# Mutants of a minibinder against a MarR-type protein

The target was an HTH marR-type domain-containing protein from Actinomycetes.

Target sequence: MPNERAADLTATTSVPAVLRAARKLTAGLEAELQREQLGIDHWLAVEALAAAAGLTMAELQAQTATAGPTLTRVVDKLISLSLAYREVDAVDRRKVRVYLSPRGDDLRARLSPALAEVEDRWLAAEGSALRKSLTRRGSRSIG

Starting binder sequence: MSVRERLRERLRENSARVDELTDEQRVRFYDLHGQFALAMDAYEPELAALDDDEFDRFYLGAQNLMIAEVKQ

Here is the predicted structure of the unmutated complex.
């Protein structure tokens, strides 16, 4: 109970705590992803593509919350590494779908254990404090 | 399973030779494979009628041609 508010005496929202926790997670994940020439945005796309049988750019944008121009660069990078590929949609030929390639599947399988370990260490270090911040949200009316 | 899904399944099952291509050739192979899949829509009834052994032979023949094309 003491010191919960040491840095938060100004009546914080959960936003700073969430952002700090996210930065730490992101740094840990990026350290692993760099070995494969990838960043977080690429990995989010890989995960979305693995969960579906092909996605349009609009669907991928919705699932990854990645801005359109950034997502275009992300997909082009994945294709240039042969981790993904495009097909014209069988039903609506105006649409193009992106699929994870066999190499993309293999990369995901190789990286998943290391990324899961990063997440586990992060949860151990930050999870209790983050959960407390989210459930309380500073419930103060400072802002 | 649609013919498109059967093509993607065979792509996944037969990735070893594609993995041996250079990076540039592999990118070209996947692009060509997508064009091939689109072209095969015109032959959906014929391809849907193939059993798995016939479809495998059809696919491997097409894969061989696409690999040869990207190596030129």
């Amino acid at each position: 109970m003491p010191n919960e508010r040491a840095a938060d005496l100004t009546a914080t929202t959960s936003v700073p705590a969430v952002l700090r926790a996210a930065r730490k997670l992101t740094a840990g994940l990026e350290a692993e992803l760099q070995r494969e020439q990838l960043g977080i945005d690429h990995w989010l796309a890989v995960e979305a593509l693995a969960a579906a049988a092909g996605l349009t750019m609009a669907e991928l944008q919705a699932q990854t919350a990645t801005a359109g121009p950034t997502l275009t660069r992300v997909v082009d990078k994945l294709i240039s590494l042969s981790l993904a590929y495009r097909e014209v949609d069988a039903v609506d030929r105006r649409k193009v779908r992106v699929y994870l390639s066999p190499r993309g599947d293999d990369l995901r399988a190789r990286l998943s254990p290391a990324l899961a370990e990063v997440e586990d260490r992060w949860l151990a270090a930050e999870g209790s404090a983050l959960r407390k911040s989210l459930t309380r949200r500073g419930s103060r009316s400072i802002g | 399973m649609s013919v498109r899904e059967r093509l993607r399944e065979r792509l996944r099952e037969n990735s070893a030779r594609v993995d041996e291509l250079t990076d540039e050739q592999r990118v070209r192979f996947y692009d060509l494979h997508g064009q091939f899949a689109l072209a095969m829509d015109a032959y959906e009834p014929e391809l849907a009628a193939l059993d798995d052994d016939e479809f495998d032979r059809f696919y491997l023949g097409a894969q061989n041609l696409m690999i040869a094309e990207v190596k030129q």

All structures and binding changes described here were predicted by computation, and none was observed experimentally.

## The target strand around Glu87

With Arg4His and Arg26Met in the binder, predicted affinity fell sharply. Arg4 had formed a salt bridge with target Glu87, hydrogen-bonded to the Val88 backbone and rested on Ala90, while Arg26 had lain against target Ser82 and Arg103. The mutant could not be placed reliably, and either mutation might have been responsible. The starting design remained the template, the best design so far and the basis for the next mutant.

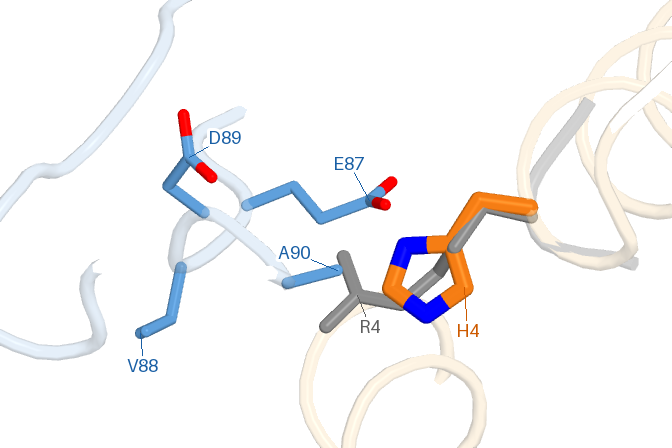
Arg4His near target Glu87, Val88 and Ala90, with the old side chain in gray, the new one in orange and target residues in blue. The close-ups each come from a single predicted structure, whose polar contacts are dashed; the description keeps to bonds found in a majority of the models.

Once Arg8Leu was introduced, the modelled interaction weakened greatly. Binder Arg8 had paired with target Glu87 and hydrogen-bonded to Tyr99, lying against both. Leucine can supply neither polar bond, which probably explained why no dependable binding mode emerged. The template was kept.

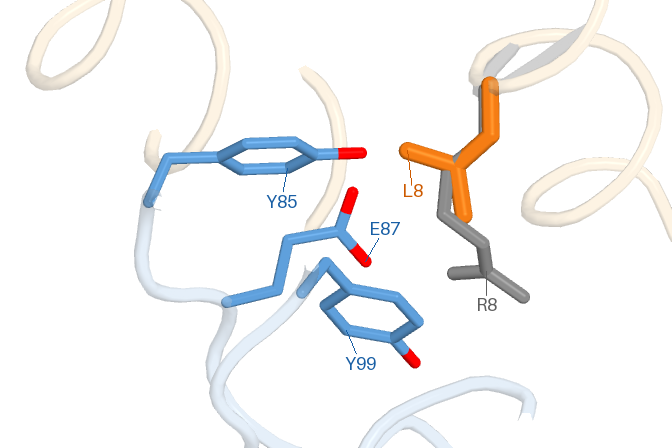
Arg8Leu laid onto the template's pose, near target Tyr85, Glu87 and Tyr99.

Leu38Phe with Asp41Asn amounted to a roughly neutral change in predicted binding. The new ring touched target Glu87, Val88, Asp89 and Lys95, where leucine had touched Val88 and Arg93. Binder residue 41 exchanged a salt bridge with target Arg93 for a hydrogen bond to Glu87, and His33 reached target Tyr85. However, binder Arg4 lost its Val88 and Ala90 contacts, and Arg8 its salt bridge. Gains and losses apparently balanced, and neither mutation was retained.

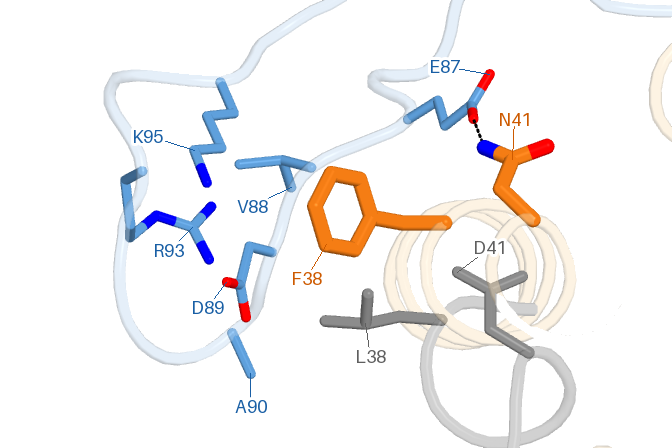
Leu38Phe and Asp41Asn near target Glu87, Val88, Asp89, Arg93 and Lys95.

## The target surface around Pro102, Leu81 and Tyr85

After Arg12Tyr, computed affinity was higher. On the binder's first helix, arginine had touched target Pro102 and formed a salt bridge with Asp105. Tyrosine lay against Ser101, Pro102 and Asp105 and hydrogen-bonded to the backbone of Leu100 and Ser101. A ring with a polar tip seemed to suit this patch better than a flexible charge did. This mutant became the template.

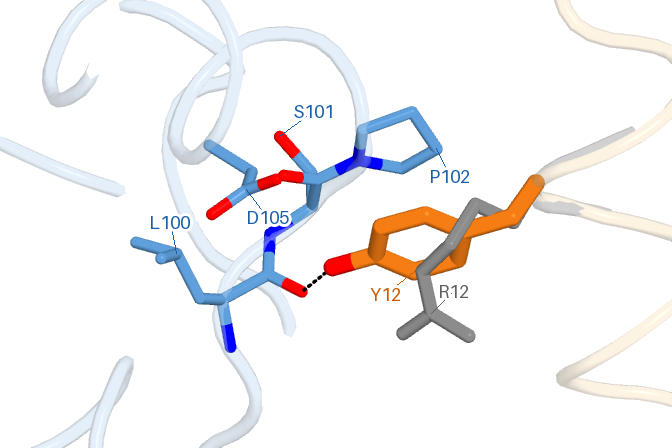
Arg12Tyr near target Leu100, Ser101, Pro102 and Asp105.

When Asp23Glu was made, predicted binding went up. Aspartate, on the binder's third helix, had only grazed target Ser82 and Arg103. Glutamate, with the same charge and one more methylene, reached Leu81, and binder Arg26 gained a hydrogen bond to target Ser82. The extra length probably improved the local fit, and Glu23 joined the template.

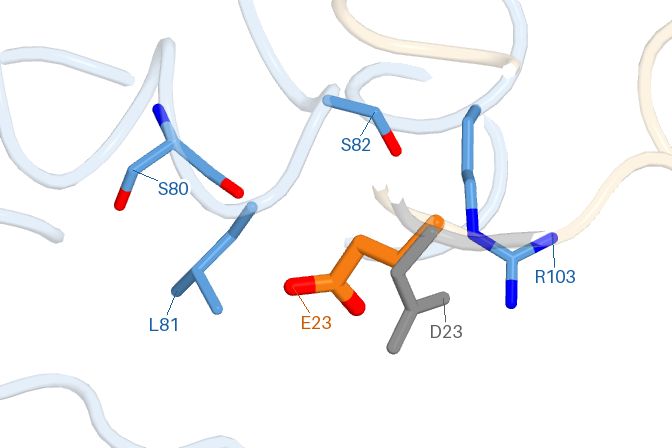
Asp23Glu near target Ser80, Leu81, Ser82 and Arg103.

The His33Phe mutation severely compromised predicted affinity. Binder His33 had made no consistent target contact, whereas phenylalanine rested on target Tyr85. Such aromatic packing is usually favorable, so the contacts did not explain the loss. The template was unchanged.

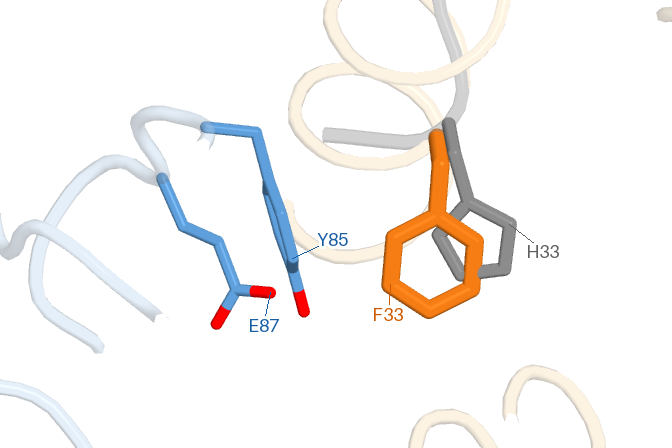
His33Phe near target Tyr85 and Glu87.

With Arg8Gln and Glu23Gln together, expected affinity decreased steeply, and the binder's position became uncertain. Binder Arg8 had bonded to target Glu87 and Tyr99, and Glu23 had touched Leu81. Glutamine can donate hydrogen bonds but cannot form a salt bridge. The earlier Arg8Leu result made position 8 the likelier cause, although Glu23Gln was not tested separately. Both were discarded.

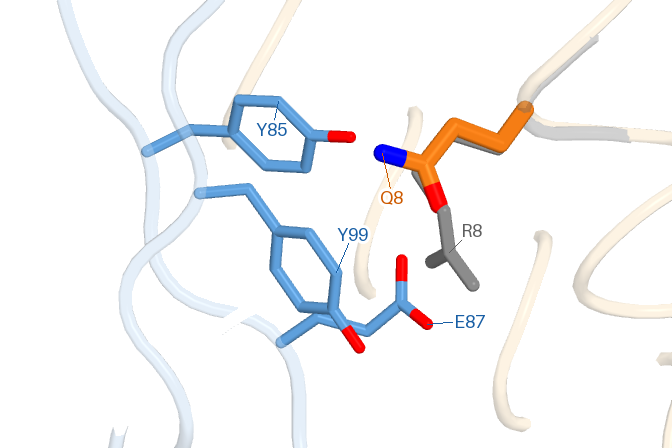
Arg8Gln laid onto the template's pose, near target Tyr85, Glu87 and Tyr99.

Once Tyr12His was in place, the predicted interaction became much weaker. Histidine still touched target Ser101 and Pro102 and hydrogen-bonded to Asp105, but lacked tyrosine's backbone bonds, perhaps because it is shorter. Target Ser82 also lost a hydrogen bond from binder Arg26 and its contact with Val27. The template kept Tyr12.

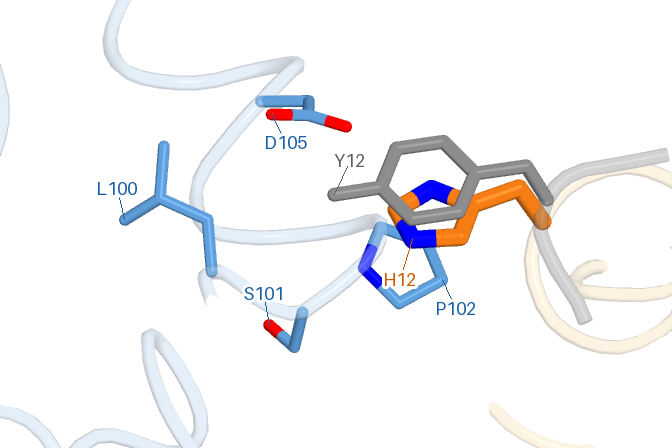
Tyr12His near target Leu100, Ser101, Pro102 and Asp105.

Tyr12Leu with Ala37Asp was a major downgrade to modelled binding and gave no reliable complex. Leucine could not reproduce tyrosine's hydrogen bonds to target Leu100 and Ser101. Binder Ala37 had sat against target Glu87, so aspartate there risked repulsion between two acids. Either effect might have sufficed, and the template stood.

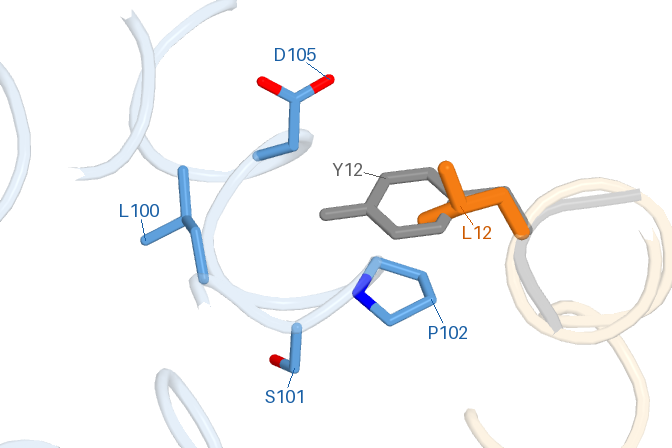
Tyr12Leu laid onto the template's pose, near target Leu100, Ser101, Pro102 and Asp105.

After Asp19Asn, Arg26Gln, Tyr30Met and Ala37Asn, predicted affinity was far lower. Binder Asp19 had paired with target Arg103, Arg26 had contacted Ser82 and Arg103, and Ala37 had touched Glu87. Binder Tyr30 had spanned target Ser82, Tyr85, Ser101 and Pro102. Removing a salt bridge and a broadly packed ring together could explain the lack of a trustworthy pose, but no single mutation could be blamed. None was retained.

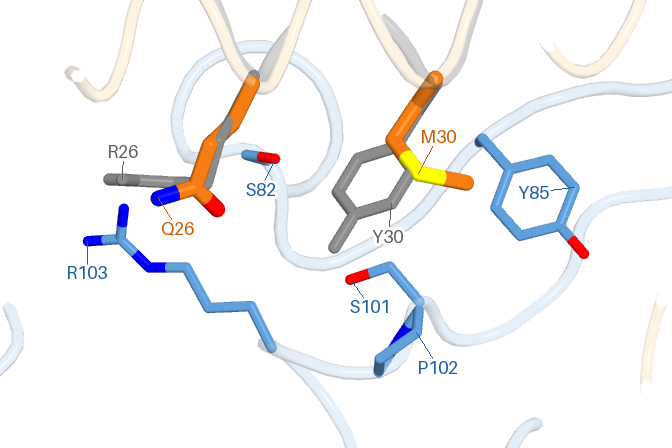
Tyr30Met and Arg26Gln near target Ser82, Tyr85, Ser101, Pro102 and Arg103.

## Contacts with target Tyr85, Val88 and Asp105

When His33Phe was combined with Leu38Ala, computed binding went up. Binder Phe33 again rested on target Tyr85, while Ala38 only brushed Val88 and Arg93, against which leucine had packed. Binder Arg4 and Ala37 lost their packing against target Glu87. Because His33Phe alone had been strongly unfavorable, trimming residue 38 may have let the third helix accommodate the ring, although Leu38Ala was not tested alone. The double mutant became the template.

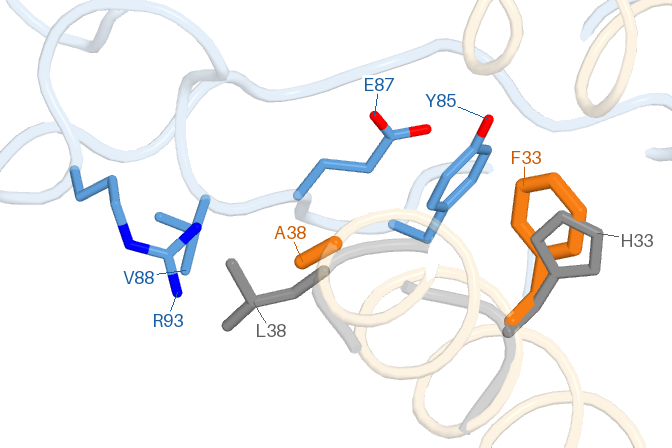
Leu38Ala and His33Phe near target Tyr85, Glu87, Val88 and Arg93.

The Tyr12His mutation, repeated on this template, reduced predicted affinity. As before, a hydrogen bond to target Asp105 replaced those to the Leu100 and Ser101 backbone, and the Arg26 bond and Val27 contact with target Ser82 disappeared. The penalty was smaller this time, but Tyr12 was again kept.

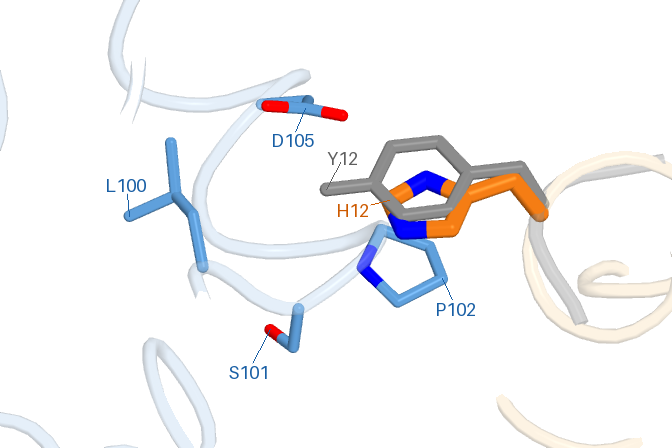
Tyr12His near target Leu100, Ser101, Pro102 and Asp105.

With Glu9Ala, Tyr12His, Leu65Ala and Glu69Arg together, expected affinity increased. Binder residues 9, 65 and 69 had no stable target contact before or after, and His12 brought the same contact changes as when introduced alone. The contacts therefore did not account for the gain. The other three mutations may have acted through the binder's fold or its more positive net charge, but their contributions were not separated. All four entered the template.

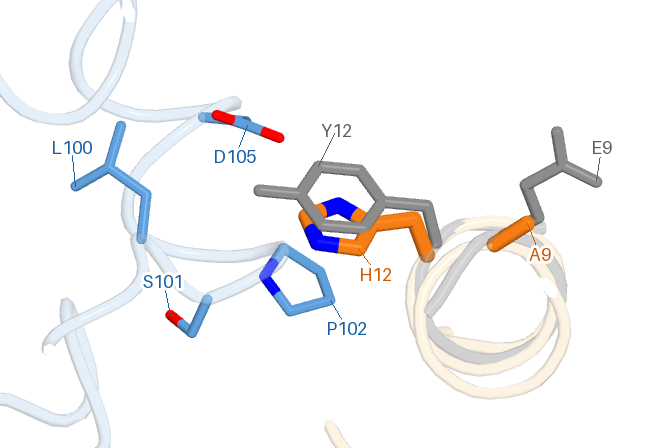
Tyr12His and Glu9Ala, with target Leu100, Ser101, Pro102 and Asp105.

## The target surface from Tyr85 to Tyr99

Once Arg4Thr and Arg8Asn were introduced, the modelled interaction weakened drastically, with no credible placement of the binder. The arginines had both formed salt bridges with target Glu87, and had hydrogen-bonded to Val88 and Tyr99, respectively. The short, neutral replacements presumably lacked both the reach and the charge for this site. The template was retained.

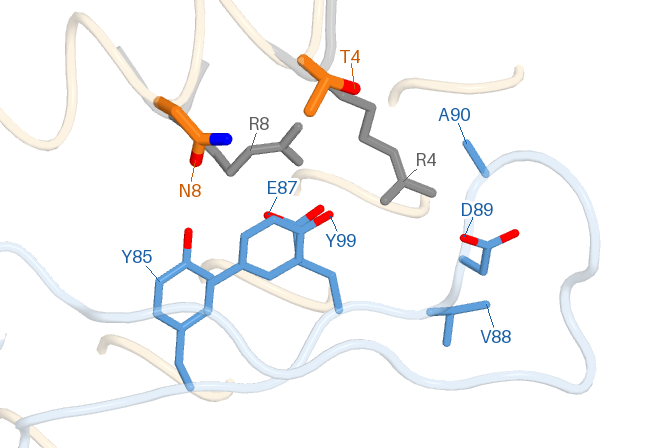
Arg4Thr and Arg8Asn laid onto the template's pose, near target Glu87, Val88, Ala90 and Tyr99.

Ala38Phe was a downgrade to predicted binding. Alanine had scarcely reached target Val88 and Arg93, whereas the ring packed against Val88, Asp89 and Lys95. Yet binder Arg4 lost its Val88 hydrogen bond and Ala90 contact, as in the earlier Phe38 mutant, and His12 lost contact with target Ser101. The added bulk seemed to disturb the first helix's fit, and Ala38 stayed.

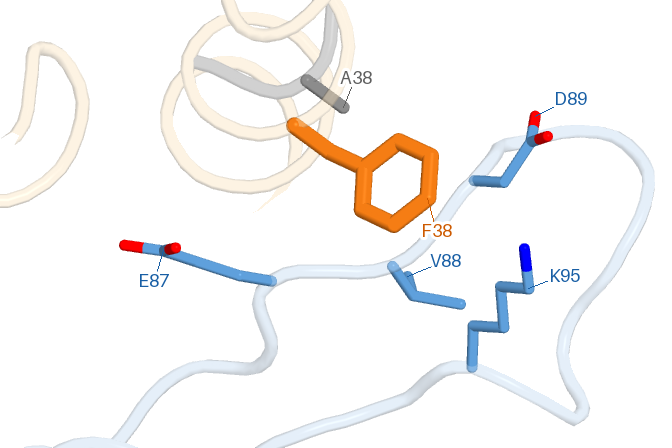
Ala38Phe near target Glu87, Val88, Asp89 and Lys95.

After Gly34Glu, computed affinity was much lower, and the binding mode was unresolved. Binder Gly34 had lightly touched target Arg86 and Glu87. Glutamate probably crowded this close approach and put a negative charge beside Glu87. The template kept its glycine.

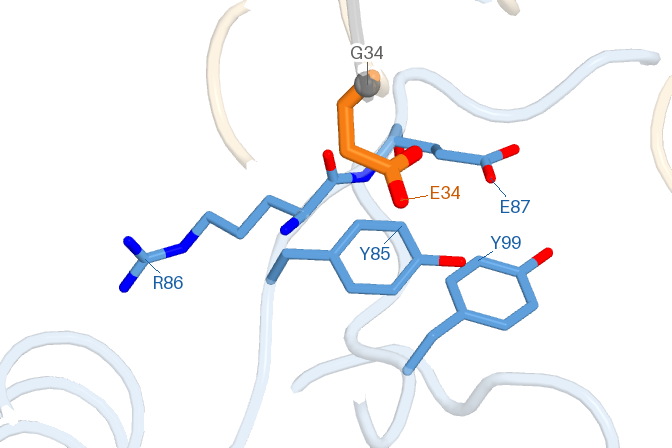
Gly34Glu laid onto the template's pose, near target Tyr85, Arg86, Glu87 and Tyr99.

When Arg4Leu was made, predicted binding dropped steeply. Leucine made no lasting target contact, forfeiting arginine's interactions with Glu87, Val88 and Ala90. Binder Glu23 also left target Leu81, and Asp41 lost its salt bridge with target Arg93, suggesting that Arg4 helped to position the whole binder. The mutation was discarded.

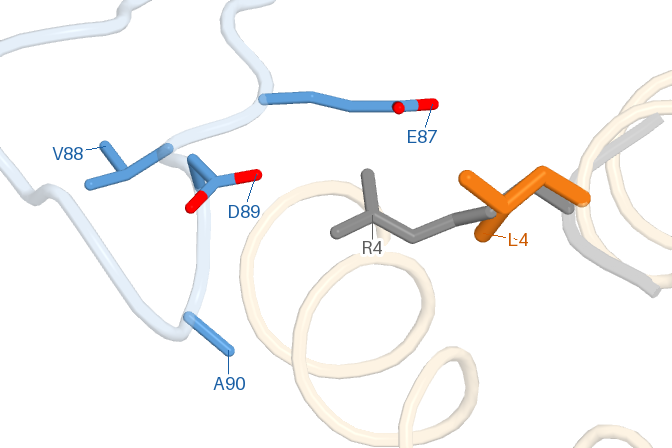
Arg4Leu near target Glu87, Val88, Asp89 and Ala90.

The Arg8Glu and Asp41Ser mutations together greatly impaired predicted affinity, leaving no dependable pose. They removed the binder's charge pairings with target Glu87 and Arg93, respectively, and Glu8 would probably repel Glu87. The result matched every other replacement of Arg8, although the share due to Asp41Ser was unknown. The template was unchanged.

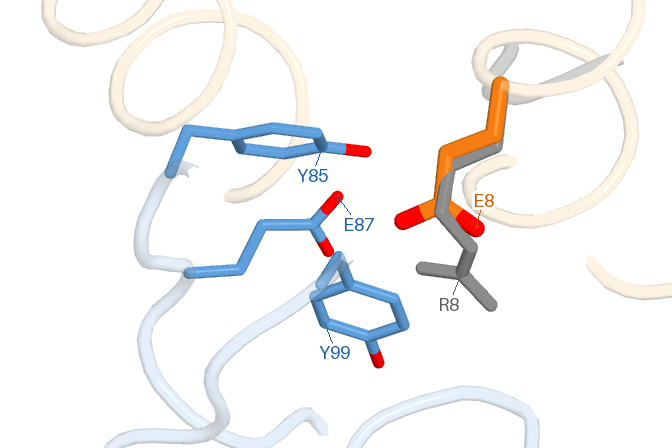
Arg8Glu laid onto the template's pose, near target Tyr85, Glu87 and Tyr99.

With Arg4Phe, expected affinity decreased sharply. The ring lay against target Glu87 and Tyr99 but could not provide arginine's salt bridge or its bond to the Val88 backbone. Binder Arg8 gave up its bonds to target Glu87 and Tyr99 for hydrogen bonds to Tyr85 and the Leu100 backbone, and His12 lost contact with target Ser101. The new contacts apparently could not replace both salt bridges, and Arg4 was kept.

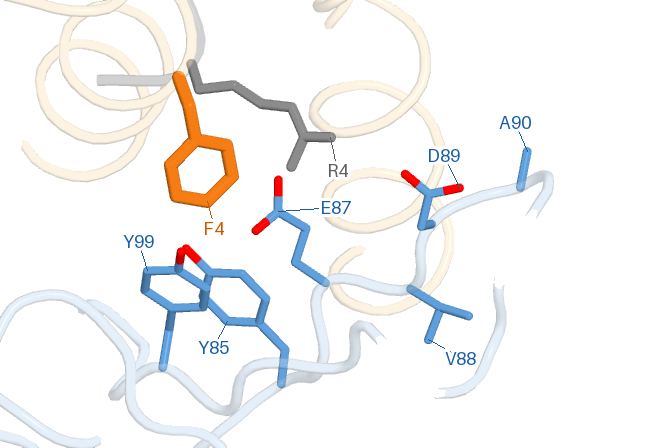
Arg4Phe near target Tyr85, Glu87, Val88, Ala90 and Tyr99.

## The whole interface

The best design carried Glu9Ala, Arg12His, Asp23Glu, His33Phe, Leu38Ala, Leu65Ala and Glu69Arg. It was predicted to bind far better than the starting design, through a confidently modelled interface.

Final binder sequence: MSVRERLRARLHENSARVDELTEEQRVRFYDLFGQFAAAMDAYEPELAALDDDEFDRFYLGAQNAMIARVKQ

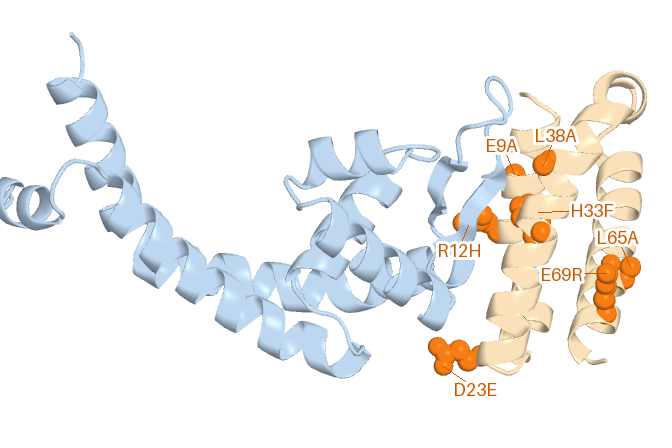
The final complex, with the target in pale blue, the binder in pale orange and side chains that differ from the start as orange spheres.

The predictions favored long, positive side chains at binder positions 4 and 8, where arginines paired with target Glu87 and bonded to Val88 and Tyr99. Every mutant lacking either was predicted to bind much more weakly. At binder position 12, they favored a hydrogen-bonding ring against target Pro102. Tyrosine outperformed arginine and histidine in single mutants, and histidine was carried forward only alongside three other mutations.

On the third helix, the predictions favored glutamate at 23 to reach target Leu81, and phenylalanine at 33 against target Tyr85 when accompanied by alanine at 38. Binder Tyr30 and Arg26 packed around target Ser82, while Asp19 and Asp41 paired with target Arg103 and Arg93. These four were never mutated alone, so their individual importance remained uncertain. The predictions argued against glutamate at binder position 34, probably against other acids facing target Glu87, and against bulk at 38 alongside Phe33.